The binder covers a surface of the Bro-N domain-containing protein from Bacteroidales where a loop displaying a valine and a phenylalanine runs into a helix, with a lysine-rich stretch on one side and a group of strands on the other.

Target: MFQTFLINGKNKRYAMIKIGNFEIEYDRNAPERVAVKIETDKNGEVWLSKCDIARAYDVFVQSVNAGLKSLAKTGDFDEYTDVRVEHFIYNGKNCSTDLYGLKTIVALGFRMKGLKCEAFRKWAARRLAESFEAKKNTVILCMTGEKRKGLN

Starting minibinder: MILYSELSESRKENFIEELEEVLEDLEEGDEWARDYIEDLKYFFDDEEEAKKALEGLLEAVRADDPEAFAELGYYFQYNNDLPEEEREEILQ

Structure prediction before any mutation:
């Protein structure tokens, strides 16, 4: 996986380190049709760099930085447990990049500002509501049967 | 790591909206917006200069300036994936 950068008038190619993928299909002329694609590896995991997260949400990387600060302040992100450091060699030098897991990627969509982030939040709310619709009869029966004890 | 010349019109519009919202929220004292510019204060004289730099970036993107990212873009596109030599080259 390589990305081309124009640096000082020269094209440079760099390896892009990631596991799985996270994409938001968004059309500003039909934002209600937003679709989110989550592609996991064989272990069900997604790990993306800050740059890949910023690209997925169509924001500057600084929005990702601000989002991570916000999550850390509320205890929803811990740099020691929620970050994976990947190492690689480039031009004979040891290099590394920080990767962020799916939990953090999703949480960032709720902390960052922007049109794609807003569309993602609406999509997530719909998916969550649909999940409760699918399970409502089971929950209702369990709560009714289990909660009657002890009223005397 | 996103070069300005590689941006679609949709992405340019998203960046404009992001910068406009950040600048508006800064005037209102929003905590997230202050976190957004906090790292920039280490590269500029103070918070006011950092805000002016964001305003300059917004004006450059609105004008479709191919060099919009040359000055402030380094701070917003810093990528740990790049070797140290290339990061220094971008930041010059």
């Amino acid at each position: 996986m390589f990305q081309t950068f124009l640096i000082n008038g020269k094209n440079k190619r760099y390896a892009m380190i990631k596991i799985g993928n996270f994409e938001i299909e968004y059309d500003r002329n039909a934002p209600e049709r937003v679709a989110v694609k989550i592609e996991t590896d064989k272990n069900g995991e997604v790990w993306l760099s800050k740059c890949d997260i910023a690209r997925a949400y169509d924001v500057f990387v600084q929005s990702v930085n601000a989002g991570l600060k916000s999550l850390a302040k509320t205890g929803d992100f811990d740099e020691y447990t929620d970050v994976r450091v990947e190492h690689f060699i480039y031009n004979g030098k040891n290099c590394s990049t920080d990767l962020y897991g799916l939990k953090t990627i999703v949480a960032l969509g709720f902390r960052m500002k922007g049109l794609k982030c807003e569309a993602f939040r609406k999509w997530a709310a719909r998916r969550l509501a649909e999940s409760f619709e699918a399970k409502k009869n089971t929950v209702i029966l369990c709560m009714t049967g289990e909660k009657r004890k002890g009223l005397n | 790591m996103i070069l300005y010349s590689e941006l679609s019109e949709s992405r340019k519009e998203n960046f404009i909206e992001e910068l406009e919202e950040v600048l508006e929220d800064l005037e209102e004292g929003d905590e997230w917006a202050r976190d957004y510019i906090e790292d920039l204060k280490y590269f500029f004289d103070d918070e006011e200069e950092a805000k002016k730099a964001l305003e300059g970036l917004l004006e450059a993107v609105r004008a479709d300036d191919p060099e919009a990212f040359a000055e402030l873009g380094y701070y917003f596109q810093y990528n740990n994936d790049l070797p140290e030599e290339e990061r220094e080259e971008i930041l010059q």

Every structure here, and every gain, loss or tie, is estimated by computation rather than measured. Each design mutates the incumbent, the best binder so far, and is compared with it.

Design 1 is E6F/L19E. The binder's loop residue Glu6 has no steady contact, while Leu19 in helix 1 packs on the target's Phe60. Predicted affinity decreases sharply, and no reliable pose emerges. A charge beside the aromatic ring is a plausible cause, though E6F may contribute.

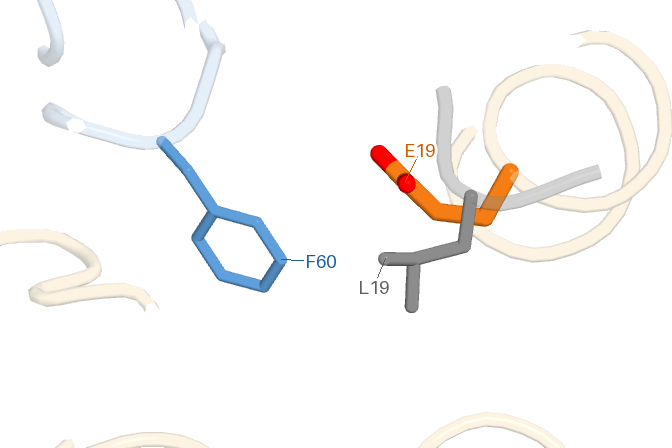
L19E beside target Phe60, with the old side chain gray, the new one orange and target residues blue. These views use one predicted model apiece and draw its polar contacts as dashes; some don't hold up in repeat predictions, and the text doesn't count them.

Design 2, M1W/Y36T, changes Met1, which grazes target Phe5, and Tyr36 in helix 2, which lies on target Gln62, Ser63 and Ala66 and makes a backbone hydrogen bond to Gln62. The result is a large decrease in predicted affinity, with the placement uncertain. Threonine probably cannot cover what the ring did, but the mutations are not separated.

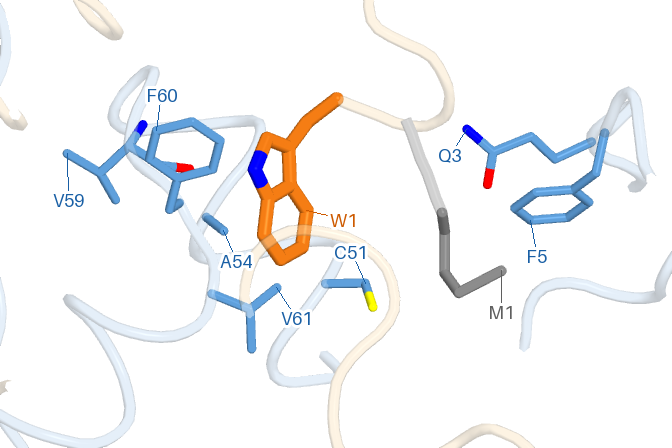
M1W overlaid on the earlier pose, near target Gln3, Phe5, Cys51 and Phe60.

Design 3, Y36L/E86M, pairs another replacement of that tyrosine with one in helix 5, where Glu86 forms a salt bridge with target Lys12 and hydrogen-bonds to target Tyr14. Predicted affinity decreases steeply, leaving no dependable pose. Both Tyr36 replacements remove the ring, suggesting it matters, although losing Glu86's polar contacts could also be responsible.

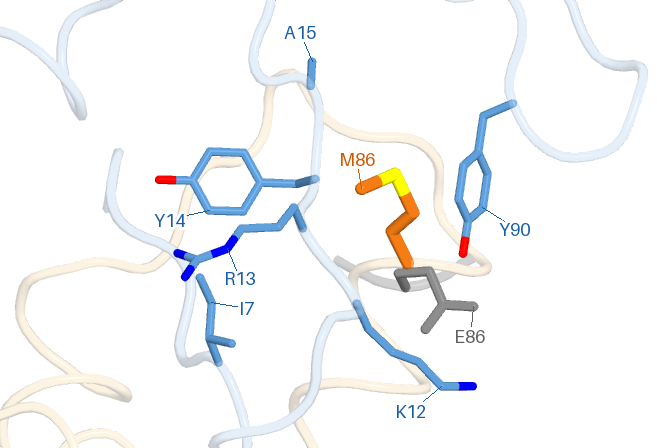
E86M with target Ile7, Lys12, Tyr14 and Tyr90.

Design 4 makes E18W/D25W in helix 1. Glu18 packs on target Val59 and Phe60 and hydrogen-bonds to the Phe60 backbone and Ser63; Asp25 pairs with target Lys113. There is a large decrease in predicted affinity, and the model cannot settle the binder. Two bulky rings may suit these polar partners poorly.

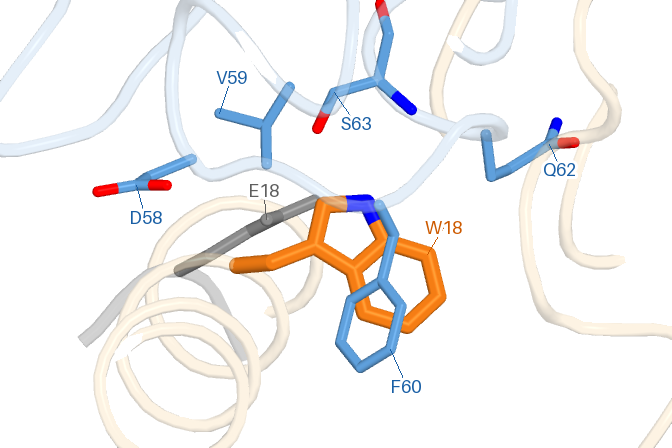
E18W superimposed on the earlier pose, with target Val59, Phe60 and Ser63.

Design 5 is N14H/E38K. Asn14 in helix 1 hydrogen-bonds to target Asp58, and Glu38 in helix 2 only brushes target Lys69. Predicted affinity is about unchanged, so the incumbent stays. His14 keeps the hydrogen bond and adds packing on target Tyr26, Leu115 and Lys116, while Lys38 remains peripheral. The loss of binder Asp30's salt bridge to Lys113 and of Tyr36's contact with Ala66 may offset that packing.

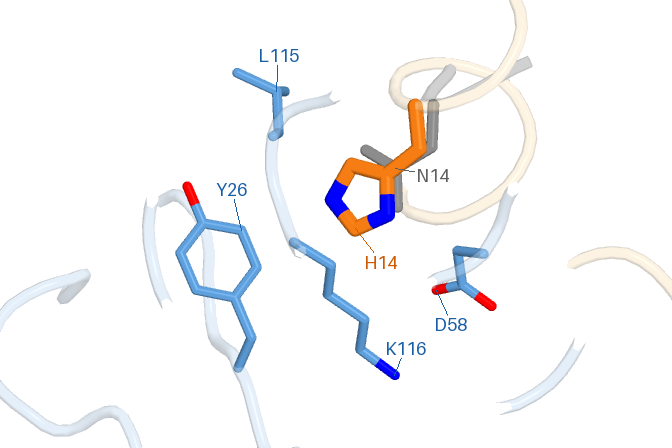
N14H among target Tyr26, Asp58, Leu115 and Lys116.

Design 6, E18A/E89D, trims the glutamate bonded to Phe60 and Ser63 and shortens Glu89, a helix 5 partner of target Lys12. Predicted affinity decreases greatly, with no trustworthy pose. Alanine has no side-chain hydrogen bonds to offer, which may matter more than a substitution that preserves charge.

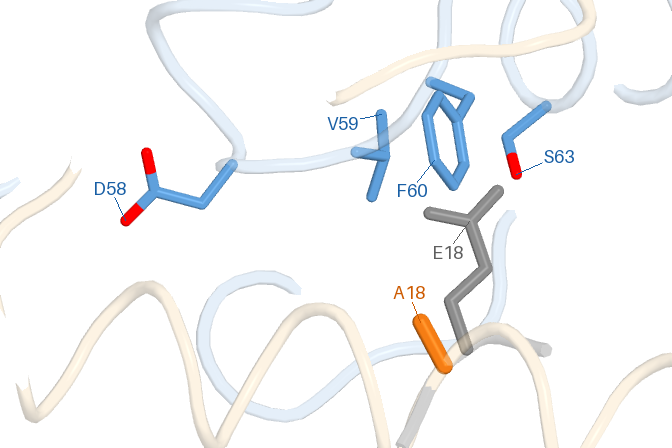
E18A overlaid on the earlier pose, facing target Val59, Phe60 and Ser63.

Design 7 is E18Q alone, turning the carboxylate at Phe60 and Ser63 into an amide. Predicted affinity shows a large decrease, and the pose becomes unreliable. Since glutamine is nearly the same size, the site probably needs the charge or the two accepting oxygens.

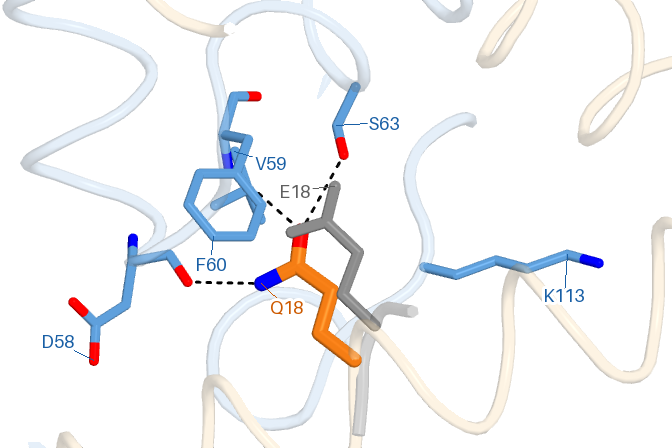
E18Q near target Val59, Phe60, Ser63 and Lys113.

Design 8, E21S, shortens a helix 1 residue that rests against target Lys113 without forming a salt bridge. Predicted affinity increases, making this the incumbent. Ser21 still touches Lys113. Binder Asn14, Trp32 and Asp35 gain packing on target Leu115, Met112 and Ala66 respectively, while binder Phe76 loses Gln62. The smaller side chain may let the helices settle closer.

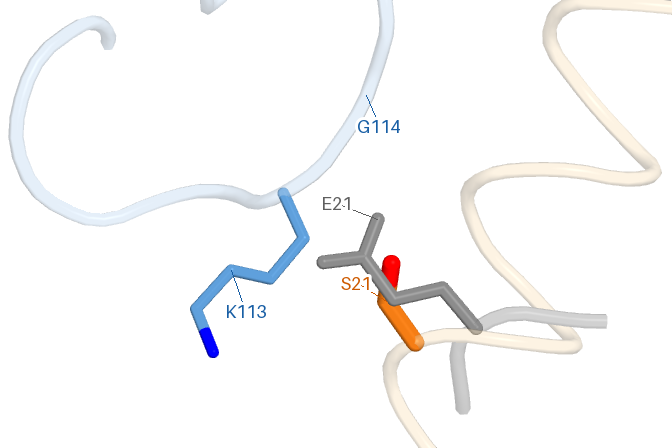
E21S next to target Lys113 and Gly114.

Design 9, E18L/D35E, replaces the hydrogen-bonding Glu18 and lengthens Asp35 in helix 2, which packs on target Ala66 and Lys69 and pairs with Lys73. A steep decrease in predicted affinity follows, without a credible pose. Leucine lacks the carboxylate, as glutamine did, and that alone could explain it.

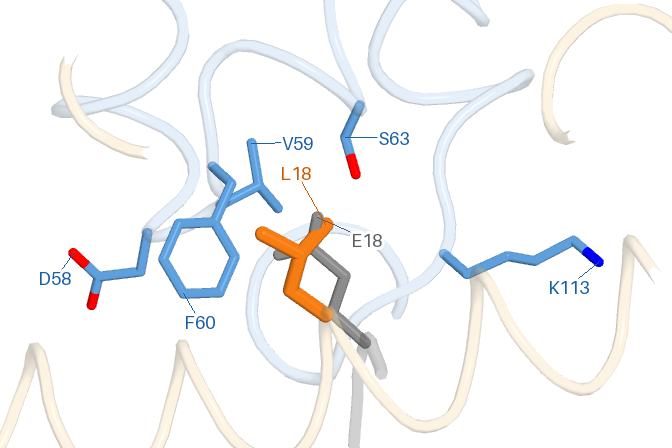
E18L placed on the earlier pose, with target Val59, Phe60 and Ser63.

Design 10, L19V/F69N, changes two residues that pack on target Phe60, from helices 1 and 4. Predicted affinity decreases substantially. Neither new residue holds a steady contact, and the binder shifts: its Asp39 reaches target Asn65, but its Tyr36 loses the bond to Gln62. Opening the hydrophobic pocket around Phe60 is the likely cost.

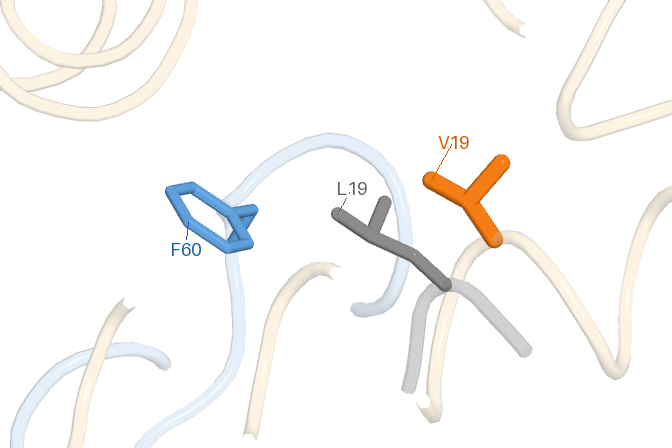
L19V beside target Phe60.

Design 11, E18Y, puts a phenol where the glutamate meets Val59, Phe60 and Ser63. Predicted affinity decreases heavily, and no clear pose remains. Small, large, polar and hydrophobic replacements have fared alike here, pointing to the carboxylate they all lack.

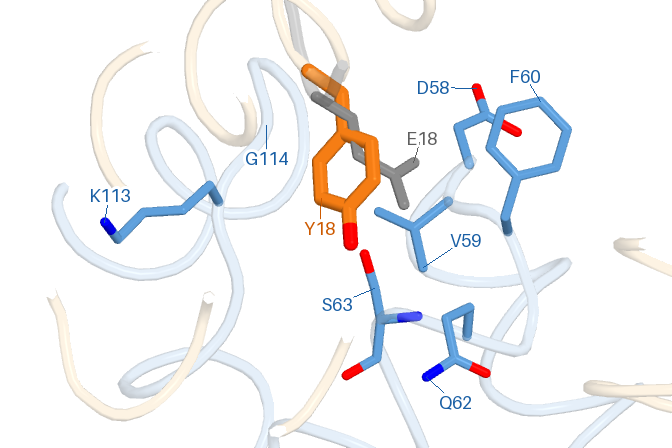
E18Y overlaid on the earlier pose, near target Phe60, Gln62 and Ser63.

Design 12, E17R/E31R, reverses two charges. Glu17 in helix 1 packs on target Gly114 and Leu115, and Glu31 in helix 2 pairs with target Lys73. The decrease in predicted affinity is large and the placement doubtful. Nearby target lysines may repel either arginine.

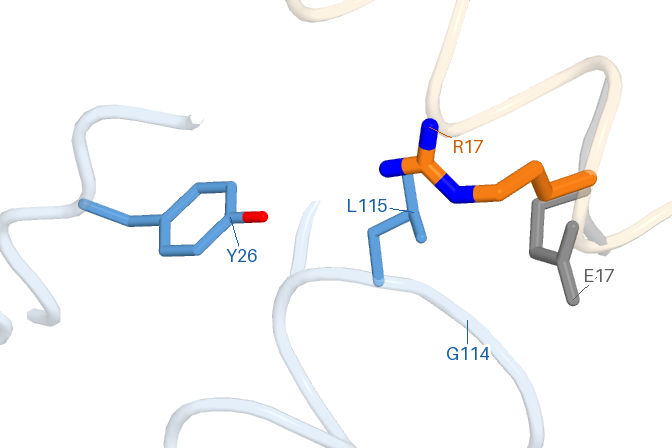
E17R superimposed on the earlier pose, by target Tyr26, Gly114 and Leu115.

Design 13 is N14F/E31N. Asn14 now touches Leu115 as well as bonding to Asp58, and Glu31 holds the Lys73 salt bridge. Predicted affinity holds roughly level, and neither mutation is kept. Phe14 packs on target Tyr26, Asp58, Leu115 and Lys116 without the hydrogen bond, and Asn31 makes no steady contact. Added packing may balance the lost polar interactions.

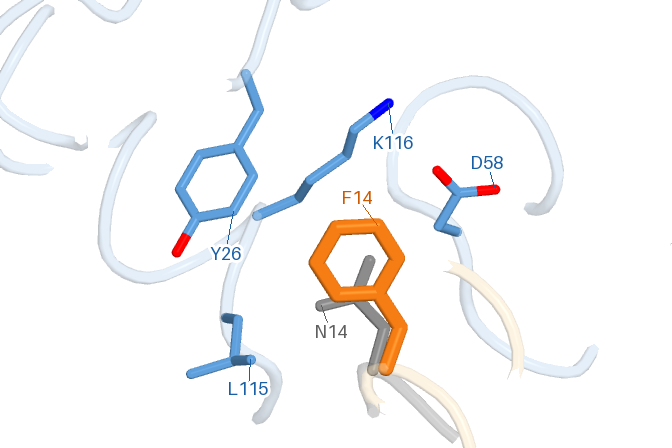
N14F among target Tyr26, Asp58, Leu115 and Lys116.

Design 14, F15L/L40I, alters Phe15 in helix 1, which packs on target Val59 and Phe60, and Leu40 in helix 2, which touches target Gln62. Predicted affinity decreases. Leu15 keeps both partners, but Ile40 loses Gln62, and the Trp32–Met112 and Asp35–Ala66 contacts disappear. Either mutation could be loosening the fit.

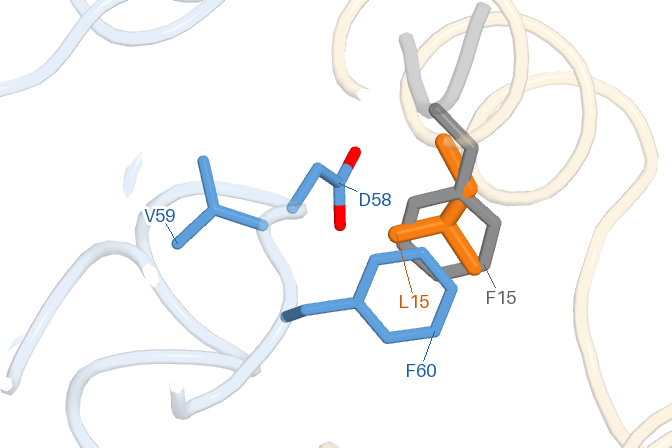
F15L facing target Asp58, Val59 and Phe60.

Design 15, E17F/Q92N, changes the glutamate on target Gly114 and Leu115 and the terminal Gln92, which has no steady partner. An increase in predicted affinity makes this the incumbent. Phe17 keeps both contacts and reaches target Glu118, binder Gln77 gains a hydrogen bond to the target's Val61 backbone, and Asn92 stays free. The ring plausibly suits this patch better than an acid near Glu118, though its effect is not isolated.

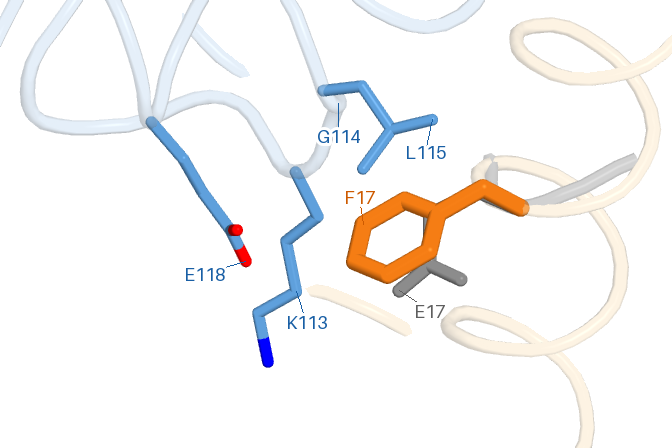
E17F with target Lys113, Gly114, Leu115 and Glu118.

Design 16, F15Y/W32F, exchanges two aromatics: Phe15 on target Val59 and Phe60, and Trp32 in helix 2 on target Ser63, Ala66, Met112 and Lys113. Predicted affinity increases, and both mutations are kept. Tyr15 retains its partners, while Phe32 adds target Gly67 and Arg111. The Phe76–Gln62 contact and Glu86–Lys12 salt bridge also return. The smaller ring may nest more closely against the target helix, but Tyr15 could share the credit.

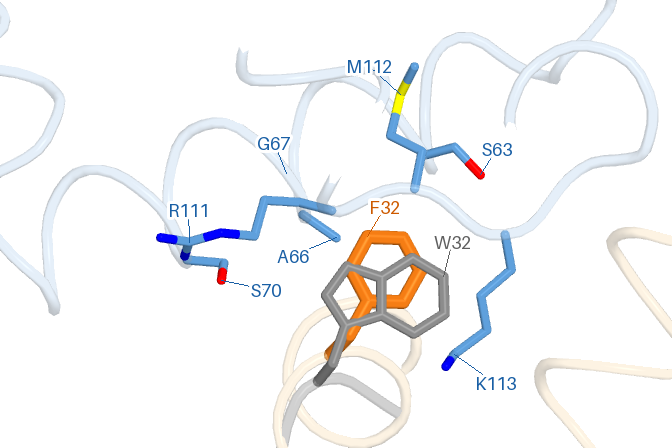
W32F with target Ser63, Ala66, Gly67, Arg111, Met112 and Lys113.

Design 16 is the best overall. It carries F15Y/E17F/E21S/W32F/Q92N, with a confidently modelled interface and a large increase in predicted affinity over the start.

Final sequence: MILYSELSESRKENYIFELESVLEDLEEGDEFARDYIEDLKYFFDDEEEAKKALEGLLEAVRADDPEAFAELGYYFQYNNDLPEEEREEILN

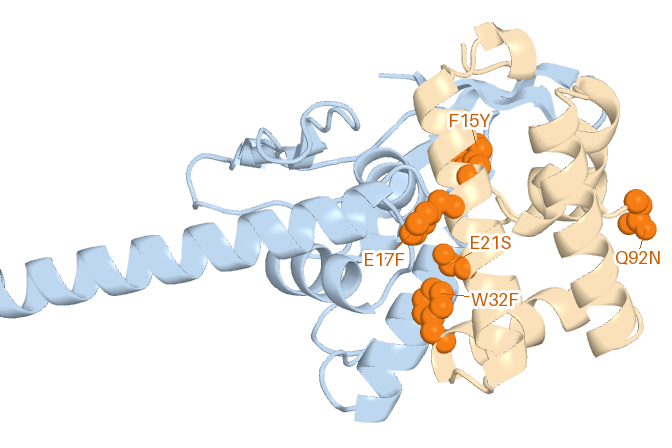
The final complex, with the target pale blue, the binder pale orange and side chains that differ from the start as orange spheres.

The predictions favor a binder that encloses target Phe60 with hydrophobic side chains, here Tyr15, Leu19, Leu57, Phe69 and Phe76, while Glu18 hydrogen-bonds to the Phe60 backbone and Ser63. That glutamate is the clearest requirement, since even glutamine cannot stand in for it. Around this center, the models prefer a small residue at binder position 21 and, on evidence from paired mutations, phenylalanine at 17 and 32 and tyrosine at 36. Position 14 appears tolerant of rings. Binder acids at 25, 30, 31, 35 and 39 meet target Lys113, Lys73 and Lys69, and those of helix 5 meet Lys10, Lys12 and Lys93. The changes to avoid are replacing Glu18 and, more tentatively, shrinking or charging the pocket around Phe60, removing the Tyr36 ring, or placing arginines at 17 and 31 near the target's lysines.